A lone tryptophan sits just beyond a short strand near the N-terminus of the target, an addiction module antidote protein from Alloscardovia omnicolens. It lies in a site that runs from that strand across several helices, and an 88-residue minibinder is modelled against it.

Target sequence: MTNEKVKLIDWNPVDYLDDEETIASYLNEAAQRENPQILLSALGDVARAYGMGKVAKSAHVNRESLYKSLSENGHPSYETVKNVLKALGFTIHIKQIETK

Starting binder: DEDENIRVFYFEEVNIAVIKKGNEYGVALLFKDKKYYLKPNGENEAERTALLIYVTLKKGKKLKEVEFSEDDEDYKKALKIYKEFLKQ

Here is the predicted structure of the unmutated complex.
Amino acid sequence: MTNEKVKLIDWNPVDYLDDEETIASYLNEAAQRENPQILLSALGDVARAYGMGKVAKSAHVNRESLYKSLSENGHPSYETVKNVLKALGFTIHIKQIETK
Amino acid sequence: DEDENIRVFYFEEVNIAVIKKGNEYGVALLFKDKKYYLKPNGENEAERTALLIYVTLKKGKKLKEVEFSEDDEDYKKALKIYKEFLKQ
């Protein structure tokens, strides 16, 4: 049995969003949450890891607008979300919910 | 009315809890017999933190640990919260 020590973690998402498989898994998990702001904020994390200016340029949006759109209080259009995903190298697949 | 809330995200082979006390959030986890605590800002960040930790650990990646003194207030809070987490 380990002791009862609790460890604190130096947490910066950018340090962990450094490979495509991890990023895809993170975004897919975020997309499954009931709160839709989770995916938007997760996209913000990934965009910051790539470089917000680089993503904004590739997605054809203003950098400051993108930063606000991908915050937890952001309300981006679907077009913005689609363009950001494409700029990050991702697309959307529609899957049927497995409830049976 | 009470501020004690514990939300648990059960992920395969990892127990991760998002814990709310008033307007403060914490993320606690048990992985390979080690206990970890993080202090996110709000519920959205807490949930995202839990998700990314889960994915990171599932991919076999390591978490960056922080050195602390046993007198650290965040450590004391984490230990108390983690003990409550383990009772569930």
């Amino acid at each position: 049995m380990t002791n009862e020590k609790v460890k604190l973690i130096d947490w910066n998402p950018v340090d962990y969003l450094d490979d495509e498989e991890t990023i895809a898994s993170y975004l897919n998990e975020a997309a499954q949450r009931e709160n839709p702001q989770i995916l938007l904020s997760a996209l913000g994390d990934v965009a910051r890891a790539y470089g917000m200016g680089k993503v904004a340029k590739s997605a054809h949006v203003n950098r400051e607008s993108l930063y606000k759109s991908l915050s937890e209080n952001g309300h981006p259009s679907y077009e913005t979300v689609k363009n950001v995903l494409k700029a990050l190298g991702f697309t959307i697949h529609i899957k049927q919910i497995e409830t049976k | 009315d009470e501020d004690e809330n514990i939300r648990v995200f059960y992920f395969e082979e990892v127990n991760i809890a998002v814990i709310k006390k008033g307007n403060e959030y914490g993320v606690a986890l048990l992985f390979k017999d080690k206990k970890y605590y993080l202090k996110p800002n709000g519920e959205n960040e807490a949930e995202r933190t839990a998700l990314l930790i889960y994915v990171t650990l599932k991919k076999g990646k390591k978490l960056k640990e922080v050195e602390f003194s046993e007198d650290d207030e965040d450590y004391k809070k984490a230990l108390k919260i983690y003990k409550e987490f383990l009772k569930q």

Nothing here is measured in a lab; every structure and outcome is computed. Edits are always to the binder, and each mutant is built on and compared with the baseline, the best design so far.

## Mutant 1: L63Q+K64R

Both positions lie in a binder loop. L63 rests against target I9 and Y16, while K64 forms a salt bridge with target D15 and backbone hydrogen bonds with D10 and Y16. The L63Q+K64R variant's predicted affinity for the target falls sharply. No reliable pose emerges. A polar glutamine may suit those hydrophobic neighbours poorly, but its effect cannot be separated from the arginine's.

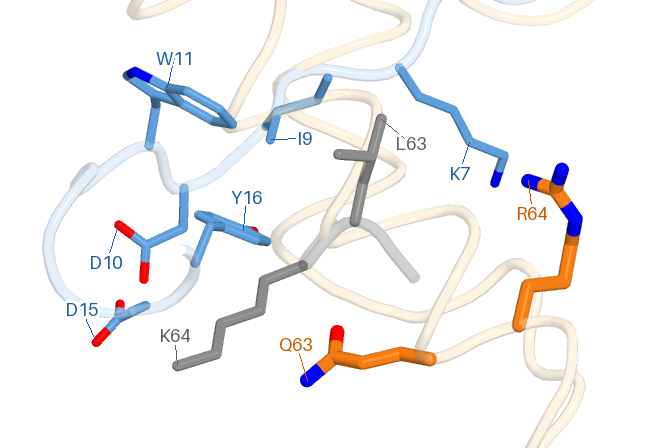
L63Q+K64R, laid onto the earlier pose near target I9, D15 and Y16, with old side chains gray, new ones orange and target residues blue. Throughout, dashed lines are the polar contacts of just the one model drawn; only those that persist from model to model count as bonds in the text.

## Mutant 2: R48Y+K64F

Binder R48, in the first helix, touches target S41 and A42 and pairs with D45, though the target's own R48 is close. Binder K64 pairs with target D15. Note on R48Y+K64F: predicted binding goes far down. The model cannot place this binder with confidence. Giving up both salt bridges is a plausible cause.

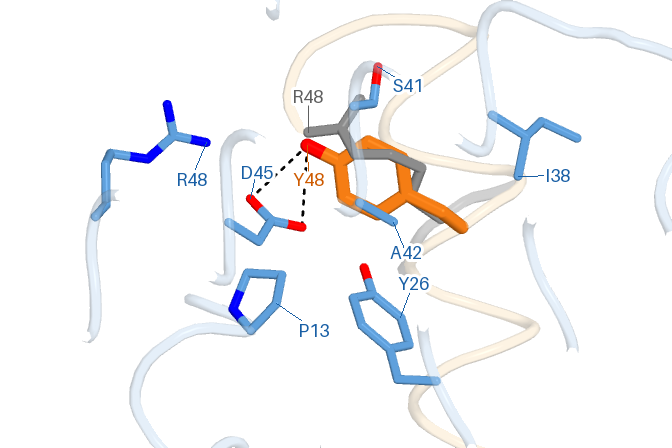
R48Y beside target S41, A42, D45 and R48.

## Mutant 3: D74N

D74, in the binder's second helix, has no lasting contact with the target. With D74N, the binder's modelled hold is essentially unchanged. The asparagine makes no lasting contact either, so this charge probably matters little here. The starting design remains the baseline.

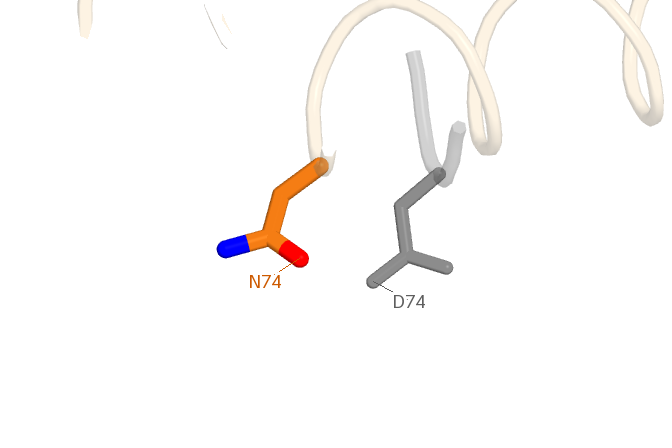
D74N, with the old binder laid onto the new pose and no target residue close enough to draw.

## Mutant 4: L52M+V66K

L52, in the binder's first helix, nestles among target W11, P13, Y16, L17 and Y26. Loop residue V66 bonds to the backbone of target L8 and touches L8, I9 and D10. This variant's predicted affinity increases greatly, and it becomes the baseline.

M52 keeps the same neighbours, while K66 gives up only I9. Binder Y37 gains a backbone hydrogen bond with target I9, and binder L63 leaves target Y16. Flexible methionine may fit the hydrophobic cluster better, and lysine may complement acidic D10, but neither edit can be credited alone.

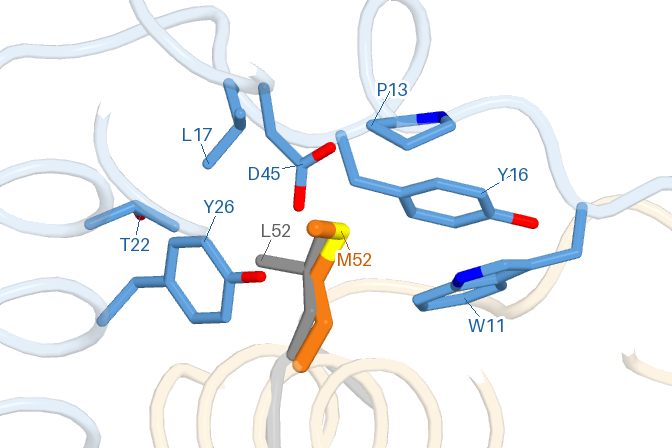
L52M among target W11, P13, Y16, L17 and Y26.

## Mutant 5: K35E

K35, on the binder's fourth strand, touches target V6 and pairs backbone to backbone with K7. Note on K35E: computed binding drops steeply. The glutamate only grazes target K5, V6 and K7, and binder Y37 loses its bond to target I9. An acid might seem suited to the nearby lysines, but it appears to disturb the strand pairing.

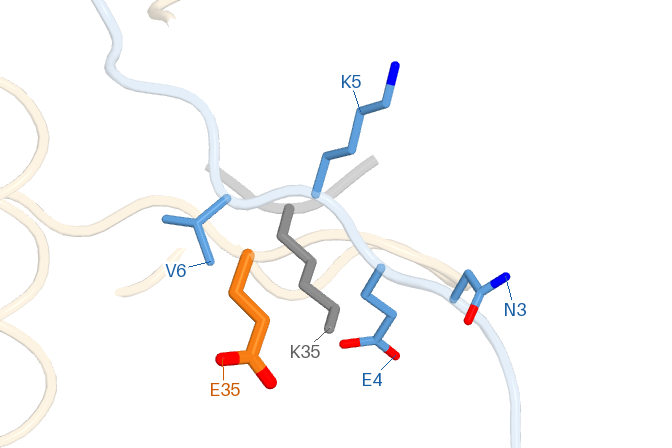
K35E near target N3, E4, K5 and V6.

## Mutant 6: L51F

L51, in the binder's first helix, lies against target Y26, E29, A30 and R33. With L51F, the predicted hold loosens markedly. The ring keeps those neighbours and adds target I38, but binder E47 loses its salt bridge to target R33, binder M52 leaves target Y16, and binder Y37 loses its bond to target I9. The extra bulk probably pushes the partners out of alignment.

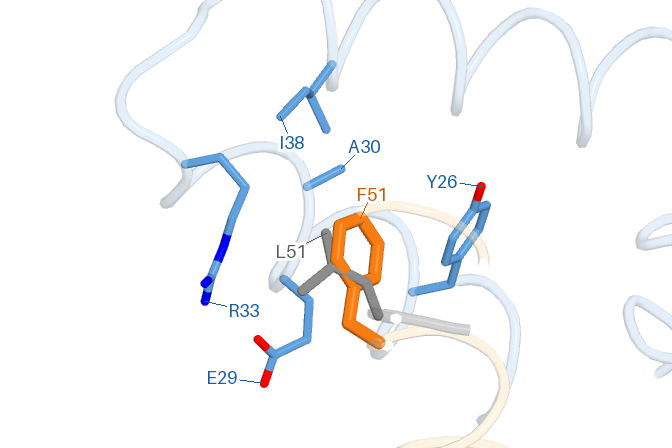
L51F among target Y26, E29, A30, R33 and I38.

## Mutant 7: Y37W+K59Y

Binder strand residue Y37 bonds to the backbone of target K7 and I9 and touches L8. K59, in the first helix, forms a salt bridge with target E21 and a hydrogen bond with S25. The variant's modelled affinity decreases greatly. W37 loses the I9 bond, and Y59 touches target E21, T22 and S25 without either polar link. Either loss could contribute.

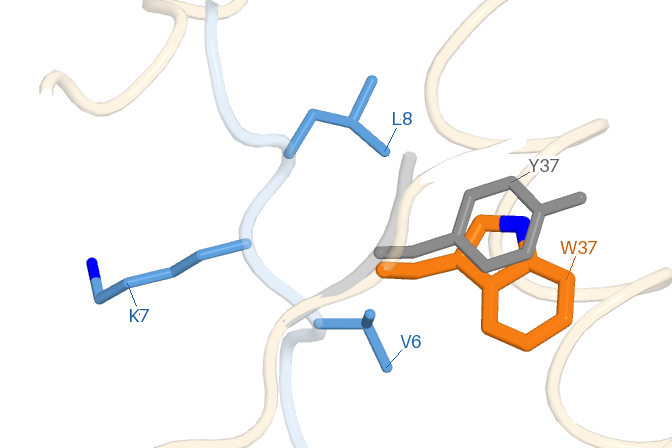
Y37W beside target V6, K7 and L8.

## Mutant 8: K64Y

In this baseline, binder K64 forms salt bridges with both D10 and D15 of the target. Note on K64Y: predicted binding goes down a long way. Tyrosine preserves the backbone bonds and touches target D15 and Y16, but both salt bridges vanish. This acidic spot seems to favor a positive charge, although the arginine in mutant 1 leaves open whether any cation would do.

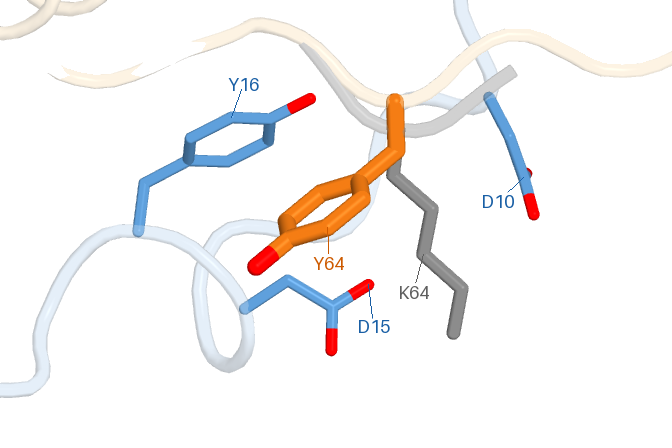
K64Y near target D10, D15 and Y16.

## Mutant 9: E65I

Binder loop residue E65 forms a salt bridge with target K7. With E65I, the computed hold loosens. Isoleucine touches target I9 instead, while binder L63 leaves I9 and binder K64 loses its backbone bond to target D10. The new hydrophobic contact apparently cannot repay the lost charge pair and the disturbed loop.

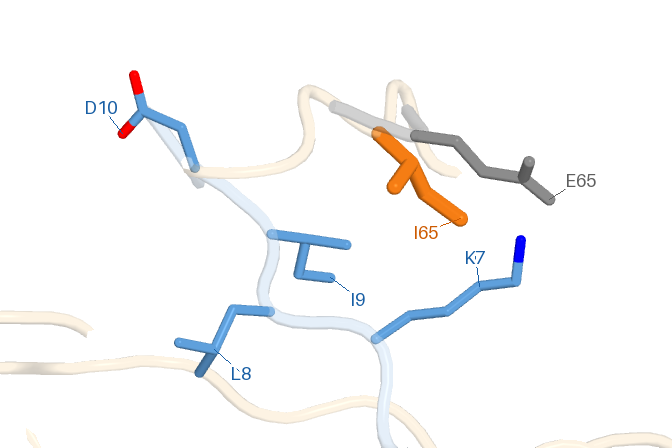
E65I near target K7, L8, I9 and D10.

## Mutant 10: K66D+D74E

Binder K66 bonds to the backbone of target L8 and touches L8 and D10. Binder D74 now also touches target L8. The variant's predicted affinity falls sharply. D66 merely brushes target K7, and E74 has no lasting contact. Repulsion between D66 and target D10 is a reasonable suspect, though the edits are not tested apart.

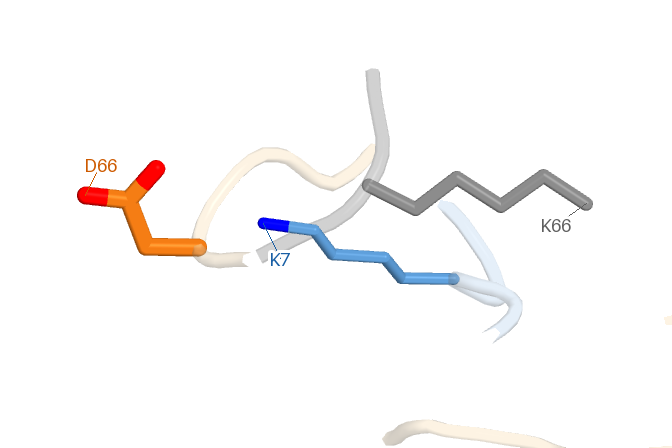
K66D near target K7, with the old binder laid onto the new pose.

## Mutant 11: Y36L

Y36, on the binder's fourth strand, lies across target K7 and I9. Note on Y36L: modelled binding goes down. Leucine touches the same residues, but the backbone bonds from binder K35 to target K7 and from binder Y37 to target I9 disappear. The broad ring may help keep the strands aligned.

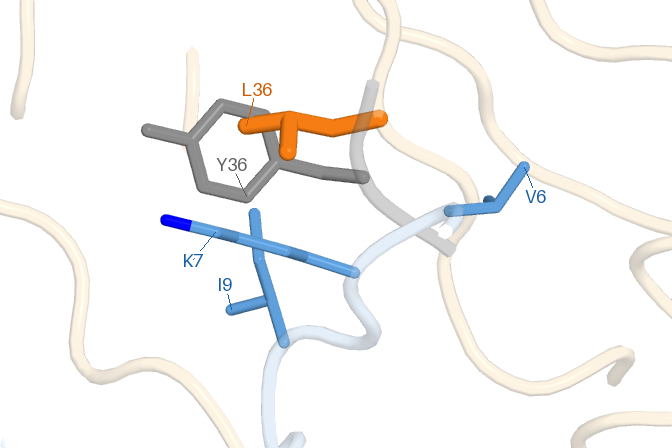
Y36L beside target V6, K7 and I9.

## Mutant 12: L51G+K59L

Binder L51 sits against target Y26, E29, A30 and R33, and binder K59 links to target E21 and S25. With L51G+K59L, the predicted hold loosens. Glycine scarcely reaches target E29, and L59 touches target E21 and T22 with no polar bonds. Lost packing, lost charge pairing and glycine's tendency to destabilize helices could all play a part.

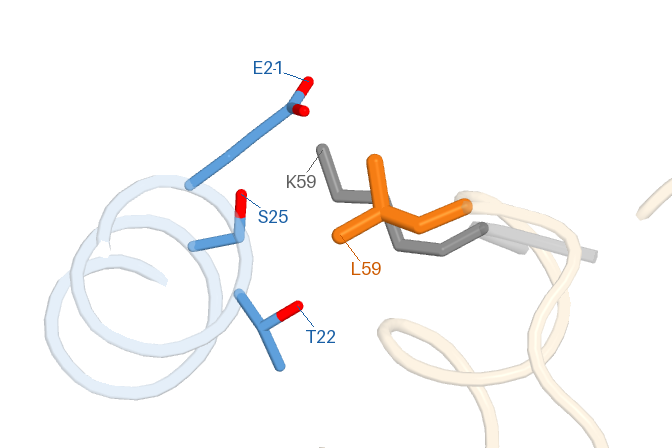
K59L near target E21, T22 and S25.

## Mutant 13: K61F

Binder loop residue K61 forms salt bridges with target D18 and D19, and hydrogen bonds with T22 and the backbone of Y16. The K61F variant's computed affinity decreases greatly. Phenylalanine keeps only a contact with target Y16. Binder K59 picks up target D19 and T22, but that seems insufficient to replace a lysine serving both acids.

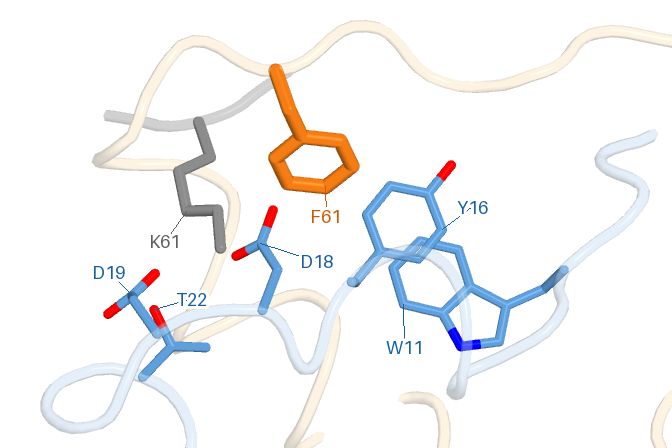
K61F near target Y16, D18, D19 and T22.

## Mutant 14: L51I+E65D

Binder L51 rests against target Y26, E29, A30 and R33, and binder E65 pairs with target K7. Note on L51I+E65D: predicted binding goes down. Both new residues keep their partners, yet binder Y37 loses its backbone bonds to the target and binder E47 its salt bridge to target R33. Isoleucine's branching or aspartate's shorter reach may shift the fit.

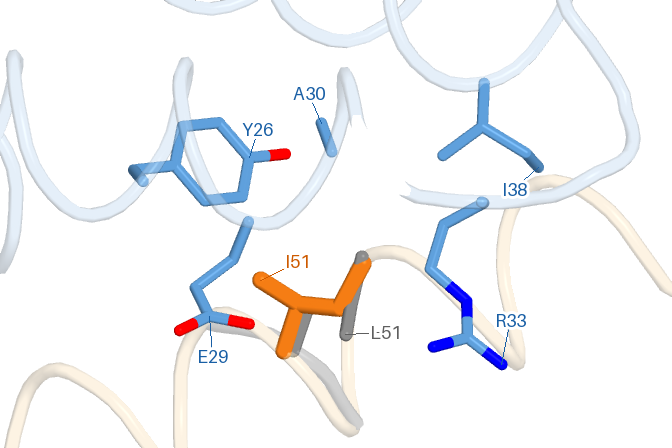
L51I among target Y26, E29, A30, R33 and I38.

## Mutant 15: K35L

Binder K35 touches target V6 and bonds to the backbone of K7. With K35L, the modelled hold tightens, and this mutant becomes the baseline. L35 pairs with the backbone of both K5 and K7 of the target, and binder K34 and F68 gain contacts with target K5 and T2, respectively. Since glutamate fares much worse here, removing the positive charge cannot be the whole explanation. An uncharged side chain suited to strands may help extend the pairing.

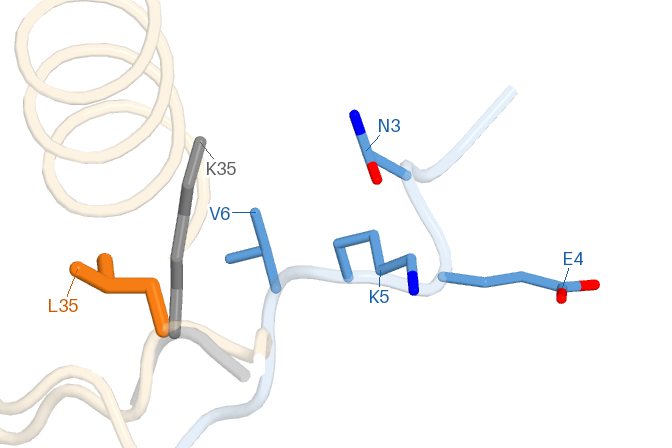
K35L near target N3, E4, K5 and V6.

## Mutant 16: D33V

Binder loop residue D33 only grazes target K5. The D33V variant's predicted affinity is roughly maintained, and the edit is not carried forward. The pose shifts: the backbone of V33 bonds to target R33, binder V8 pairs with target I9, and binder K34 leaves target K5. These gains and losses may offset each other.

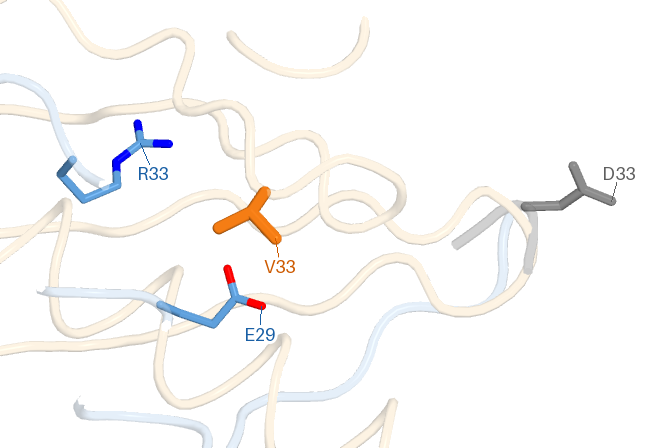
D33V near target E29 and R33, with the old binder laid onto the new pose.

## What the target asks of a binder

The best design is mutant 15, carrying K35L+L52M+V66K. It is predicted to bind far better than the start, with a confidently modelled interface.

Final binder: DEDENIRVFYFEEVNIAVIKKGNEYGVALLFKDKLYYLKPNGENEAERTALMIYVTLKKGKKLKEKEFSEDDEDYKKALKIYKEFLKQ

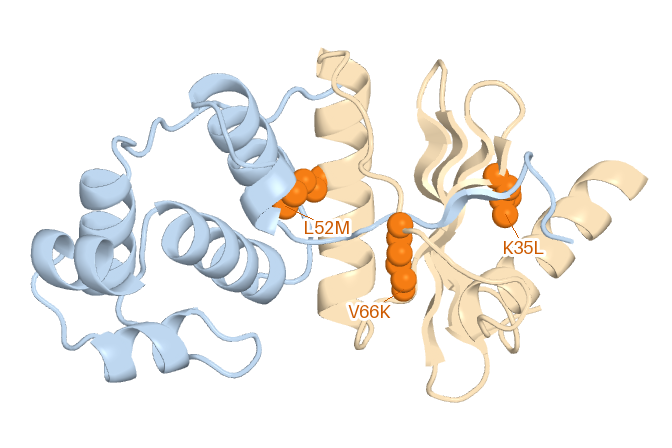
The final complex, target pale blue and binder pale orange, with side chains that differ from the start as orange spheres.

The predictions favor backbone pairing along target K5 to D10, supplied by binder positions 35, 37, 64 and 66. Leucine is preferred at binder 35 and tyrosine at 36, and the tyrosine at 37 is worth keeping. Its bond to target I9 vanishes in many lower-ranked mutants, even after distant edits.

They also favor medium-sized hydrophobic side chains on the binder's first helix: leucine at 51, against target Y26 and A30, and methionine at 52, beside target W11 and Y16. The methionine's support comes only jointly with K66.

Around this core, the models favor complementary charges. The clearest cases are binder K61 with target D18 and D19, binder K64 with target D10 and D15, and binder E65 with target K7. Paired edits give weaker support for binder R48 with target D45, binder K59 with target E21, and binder K66 near target D10.

The predictions argue against trading these charges for aromatic or aliphatic groups, placing a bulky ring at binder 51, or putting an acid at binder 35 and probably 66.